A helical minibinder against an Enterobacteriaceae adhesin domain

A proline in a loop of the target met the binder in two ways, offering its ring to nonpolar side chains and its backbone to a hydrogen bond. It belonged to a site of loops and strands on an adhesin domain-containing protein from Enterobacteriaceae, faced by the second and third helices of a 92-residue minibinder. All structures and outcomes here were computed rather than measured, and real binding may differ.

Target sequence: MLSGKHVSQLLGVVTFSLGLLTTPAEAKRYDWSLPENGTLTVNIARGALLIMTRDDGKSQVSLDVQKINIARESTLTTRKIIGEIPSEEPQWSLAGQAATLTLPAPSDIDLQKVKGVTAALILPSTGQYEINGTLSDVYLKGTKNNIRINVVNGKVIAQNAAAGTISIDVMKGSISTEAMKSDLSLKLRSGSLTDKDSTGAMVVDLVNGDLTLNSSAKSINIRQTTGKQTINALVCETFSNDLQTGNGTVRLGMPLVKGHIFSADGEITTIIPAGWQGKIVADGVTGNNIVNRLSEQKPIPVKPPLSDERLELVQGQTGTSEIALSTIGGVFTIQPSEPGSK

Starting binder: SRAFANRAIREAERMKREGLTIRKAFIRVYRMVRNYLLENGEDISDEDKRRIMLDIYEAFKRAEKDGDMDQFINALDTAFDAFIARMARRNS

On the binder's second helix, Arg23, Phe26, Ile27 and Tyr30 lay against the target loops carrying Ala264, Val285, Thr286 and Ile328, while Arg31 and Arg34 reached the target's strand residues Asp242 and Phe262. On its third helix, Met53, Leu54 and Tyr57 gathered around target Pro304 and Pro305, and Phe60 touched target Thr286. Each step altered the working design, meaning the best variant up to that point.

The first step, p.Tyr57Ile, gave a predicted loss in affinity. The tyrosine had rested against target Val285 and Pro304, and a shorter, branched isoleucine probably could not span those loops. The variant could not be placed reliably on the target, so this reading rested on the old contacts alone. Tyr57 stayed.

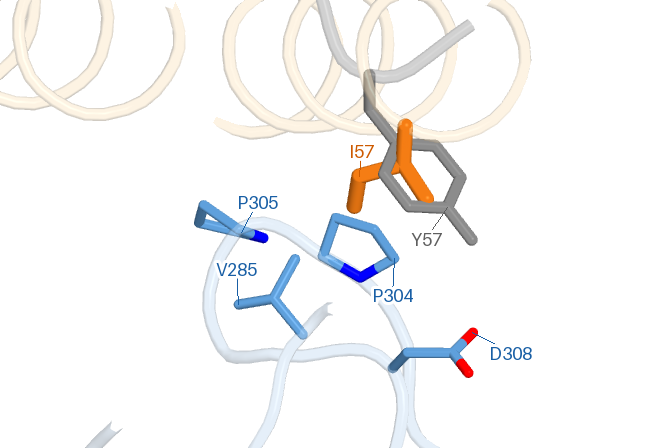
The binder swap p.Tyr57Ile, with the old side chain in gray, the new one in orange, and target Val285, Pro304, Pro305 and Asp308 in blue. Only one of the repeated predictions is pictured each time, with dashes for its possible hydrogen bonds; the text follows the consensus of the predictions, so the two can differ.

With p.Ile27Val and p.Arg34Ala introduced together, binding was expected to weaken. Binder Ile27 had nestled among target Ala264, Asp265, Ile328 and Gly329, and Arg34 had lain against target Phe262. Both swaps removed packing surface, but the new arrangement was uncertain and neither could be blamed alone. The pair was dropped.

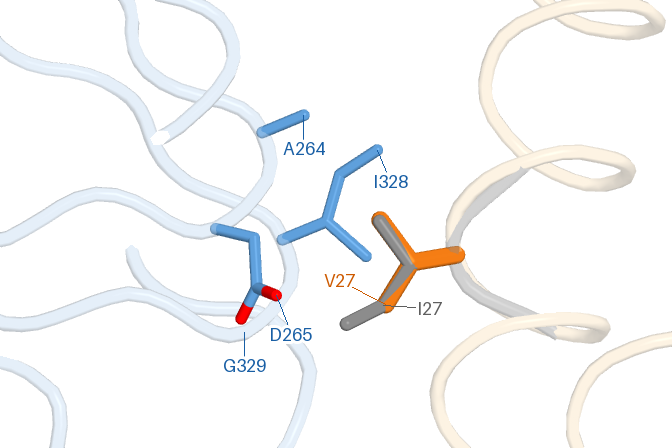
The swap p.Ile27Val, overlaid on the earlier pose beside target Ala264, Asp265, Ile328 and Gly329.

The modelled interaction of the p.Phe26Ser variant lost strength against the working design. The phenyl ring had covered target Val285 and Thr286, whose methyl groups suit a nonpolar partner. No dependable pose emerged, but a small, polar serine would plausibly have left them uncovered. Phe26 was retained.

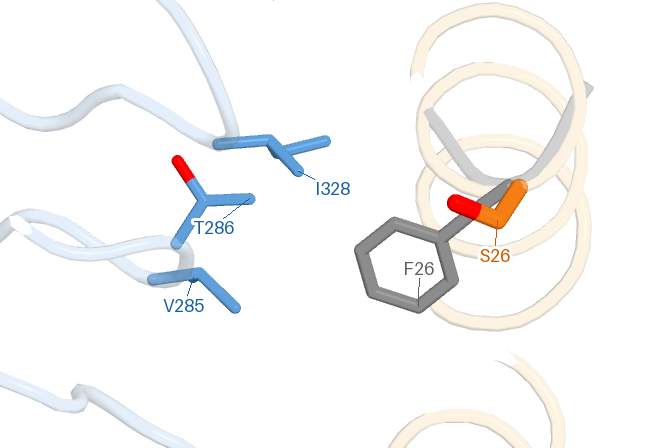
The swap p.Phe26Ser, overlaid on the earlier pose beside target Val285, Thr286 and Ile328.

When p.Arg34Glu and p.Arg50Pro entered the working design, predicted binding was greatly weakened, and both were discarded. Binder Arg34 had leaned on target Phe262, whereas Arg50, on the third helix, had only grazed target Pro305. Glutamate is a poor partner for an aromatic face, and proline can disrupt a helix because it lacks a backbone amide hydrogen. Either could have contributed, and there was no trustworthy pose to consult.

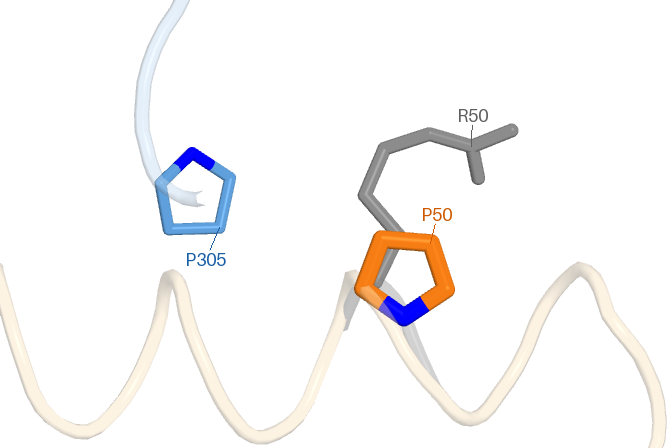
The swap p.Arg50Pro, superimposed on the earlier pose near target Pro305.

Variant p.Tyr30Val showed a computed loss in affinity and was set aside. The tyrosine had pressed its ring against target Val285 and Ile328 while hydrogen bonding to the backbone of target Pro305. Valine had neither the reach nor the hydroxyl for that double role, a likely explanation, although the variant's own contacts remained unresolved.

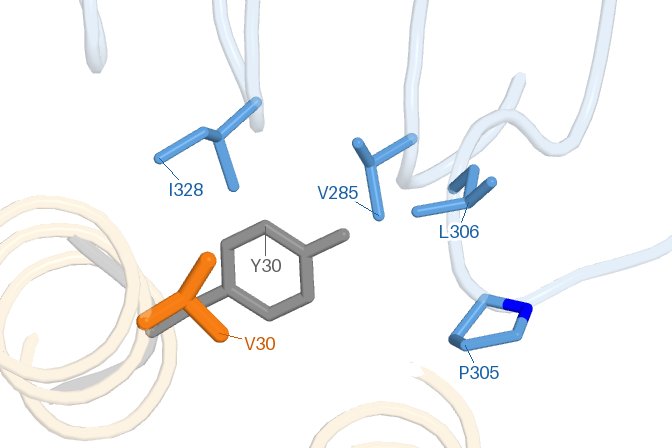
The swap p.Tyr30Val, overlaid on the earlier pose with target Val285, Pro305, Leu306 and Ile328.

With p.Ile27Phe in the binder, binding was expected to weaken. Isoleucine had fitted between the target loop bearing Ala264 and Asp265 and the one bearing Ile328 and Gly329. The variant's placement was uncertain, but a rigid ring may have been too bulky there. Together with the earlier valine variant, this suggested that shape mattered as well as hydrophobicity. Ile27 remained.

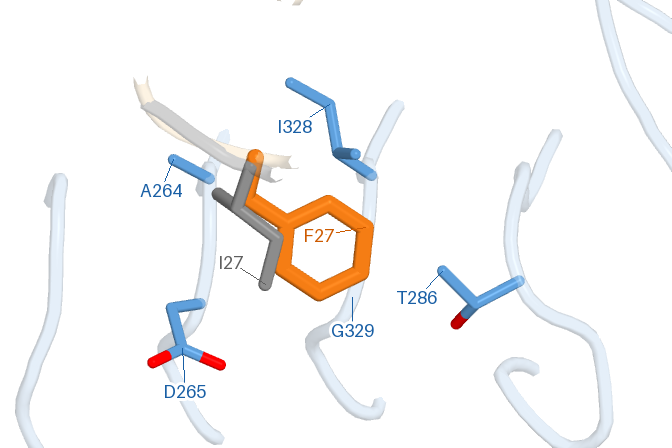
The swap p.Ile27Phe, superimposed on the earlier pose among target Ala264, Asp265, Thr286, Ile328 and Gly329.

The interaction made by the variant carrying p.Phe26Leu and p.Tyr30Ile lost predicted strength. The original rings, a helical turn apart, had shared target Val285 and extended to Thr286 and Ile328 respectively. The replacements were still nonpolar but lacked the flat faces and the hydroxyl, which may have been the cost. No reliable complex was obtained, and neither swap was kept.

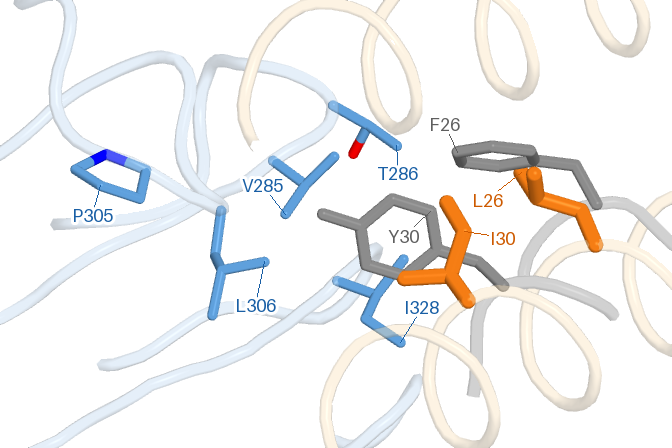
The swaps p.Phe26Leu and p.Tyr30Ile with target Val285, Thr286, Pro305, Leu306 and Ile328.

When p.Leu54Ile was introduced, modelled binding was weakened. The leucine had sat against the ring of target Pro305. Isoleucine is the same size but branches nearer the backbone and favors helices somewhat less, so either fit or helix stability may have suffered. Its contacts could not be established, and Leu54 stayed.

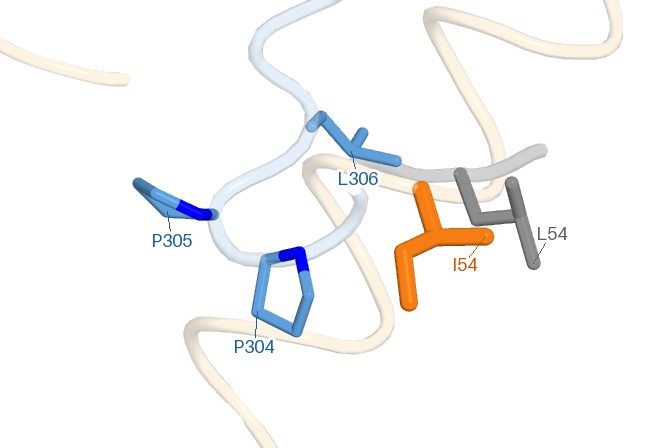
The swap p.Leu54Ile beside target Pro304, Pro305 and Leu306.

The variant combining p.Arg23Lys and p.Tyr57Met gave a predicted loss in affinity. Binder Arg23 had hydrogen bonded to target Thr286 and the backbone of target Gly329, a bridge better suited to a broad guanidinium group than to lysine's amine. Methionine, like isoleucine before it, removed the binder's ring from beside target Val285 and Pro304. The pose was in doubt and the two effects could not be separated. Both swaps were dropped.

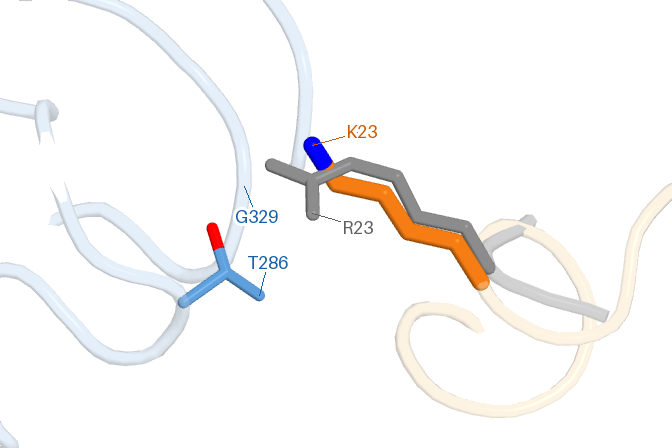
The swap p.Arg23Lys with target Thr286 and Gly329.

With p.Met53Gly introduced, binding was expected to weaken. The methionine had joined binder Leu54 in covering target Pro305. Glycine offered no side chain and probably loosened the third helix as well, though no convincing pose was available to check this. The working design was unchanged.

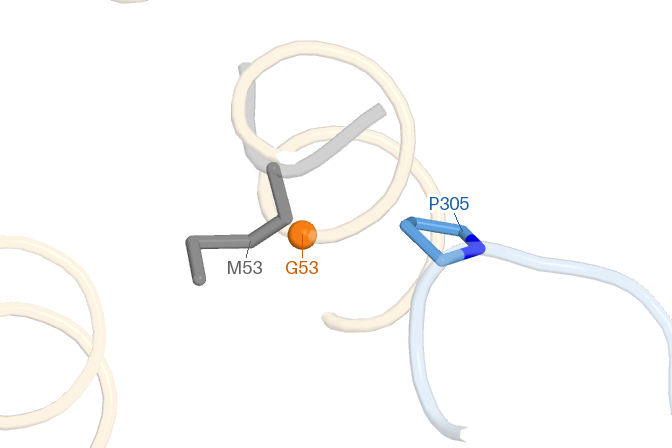
The swap p.Met53Gly next to target Pro305.

The modelled interaction of the p.Arg31Tyr variant gained a great deal of strength over the working design. Arginine had formed a salt bridge with target Asp242 and touched target Gln244. Tyrosine gave up the salt bridge, hydrogen bonded to Gln244, and settled against that residue and target Phe262, Ala264 and Ile328. Covering this largely nonpolar patch was apparently worth more than the charge pair, which would have had to compete with water. This variant became the working design.

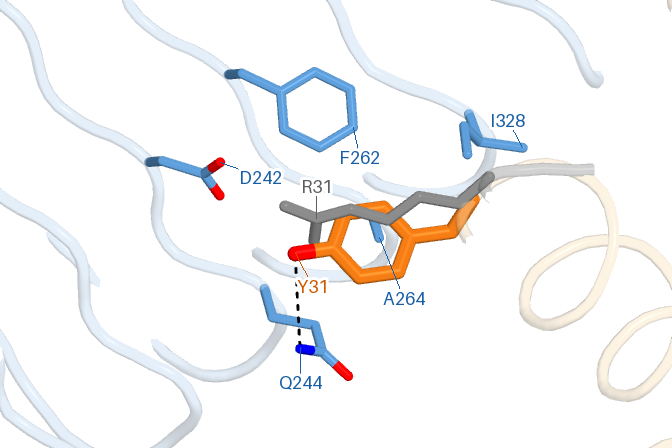
The swap p.Arg31Tyr among target Asp242, Gln244, Phe262, Ala264 and Ile328.

When p.Phe26Tyr and p.Arg34Met were added to that design, predicted binding was greatly weakened. Binder Tyr26 still lay on target Val285 and Thr286, and Met34 still met target Phe262, so the contacts did not explain the loss. Burial of an unpaired hydroxyl or removal of a useful positive charge was possible, but neither was isolated. Phe26 and Arg34 were kept.

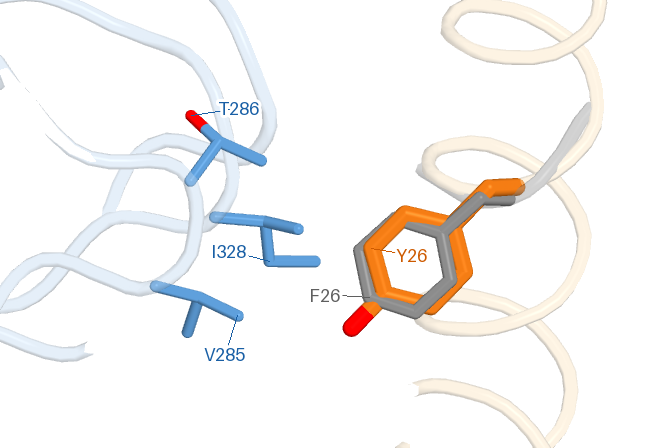
The swap p.Phe26Tyr beside target Val285, Thr286 and Ile328.

The variant with p.Arg50Gln and p.Phe60Trp showed a computed gain in affinity. Binder Gln50 only brushed target Pro305, as arginine had. Phe60 had no consistent target contact in the Tyr31 design, whereas the larger Trp60 reached target Thr286. Binder Arg23 also recovered its hydrogen bond to the backbone of target Gly329. The contacts pointed toward the tryptophan, but neither swap was tested alone, so the gain belonged to the pair. Both were carried forward.

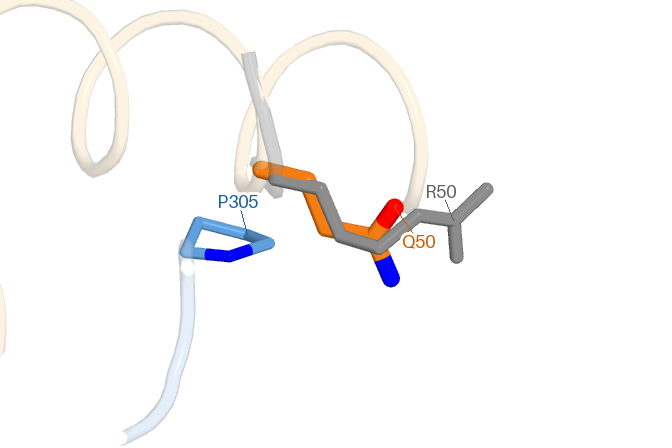
The swap p.Arg50Gln near target Pro305.

With p.Tyr31Gln placed in the new working design, binding was expected to weaken. Glutamine hydrogen bonded to target Gln244 and still touched target Ile328, but lost the ring's packing against Gln244, Phe262 and Ala264. Since arginine had also fared worse than tyrosine here, broad aromatic coverage seemed to matter more than a polar link. Tyr31 was retained.

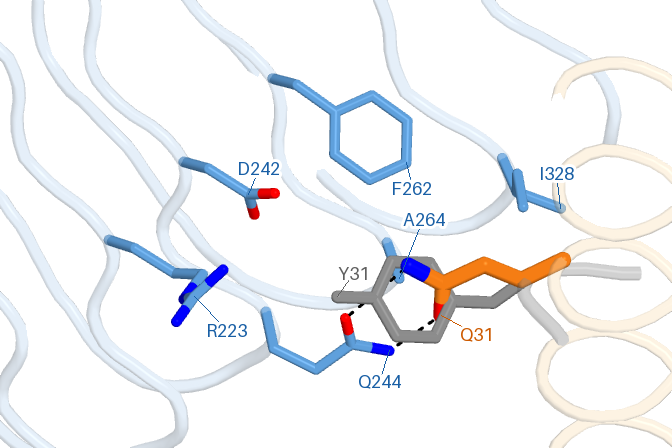
The swap p.Tyr31Gln with target Arg223, Asp242, Gln244, Phe262, Ala264 and Ile328.

The best design of the series carried p.Arg31Tyr, p.Arg50Gln and p.Phe60Trp. It was predicted to bind far better than the start, and its interface was modelled with confidence. In that model, binder Tyr57 also hydrogen bonded to target Asp308, and Leu54 touched both target Pro304 and Pro305.

Final binder: SRAFANRAIREAERMKREGLTIRKAFIRVYYMVRNYLLENGEDISDEDKQRIMLDIYEAWKRAEKDGDMDQFINALDTAFDAFIARMARRNS

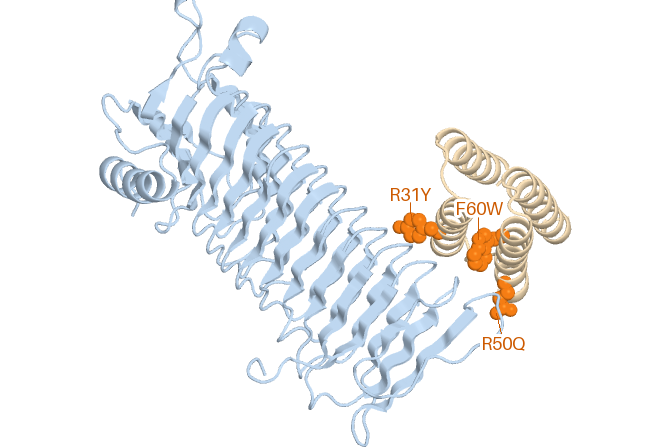
The whole final complex, with the target in pale blue, the binder in pale orange, and side chains that differ from the start as orange spheres.

For this target, the predictions favored a binder face rich in aromatic rings. On the second helix, that meant Tyr31 over target Gln244, Phe262, Ala264 and Ile328, Phe26 on target Val285 and Thr286, and Tyr30 reaching the backbone of target Pro305. They also favored isoleucine at binder position 27 and, on the evidence of paired swaps only, arginine at 23 for hydrogen bonding and at 34 against target Phe262. On the third helix, they favored Met53, Leu54 and Tyr57 around the target's prolines, with Trp60 by target Thr286 in company with Gln50. They went against replacing the interface rings with smaller or aliphatic side chains, adding bulk at binder position 27, shifting the branch at 54, and placing glycine at 53. The combinations most to be avoided, by predicted binding, were Glu34 with Pro50 and Tyr26 with Met34.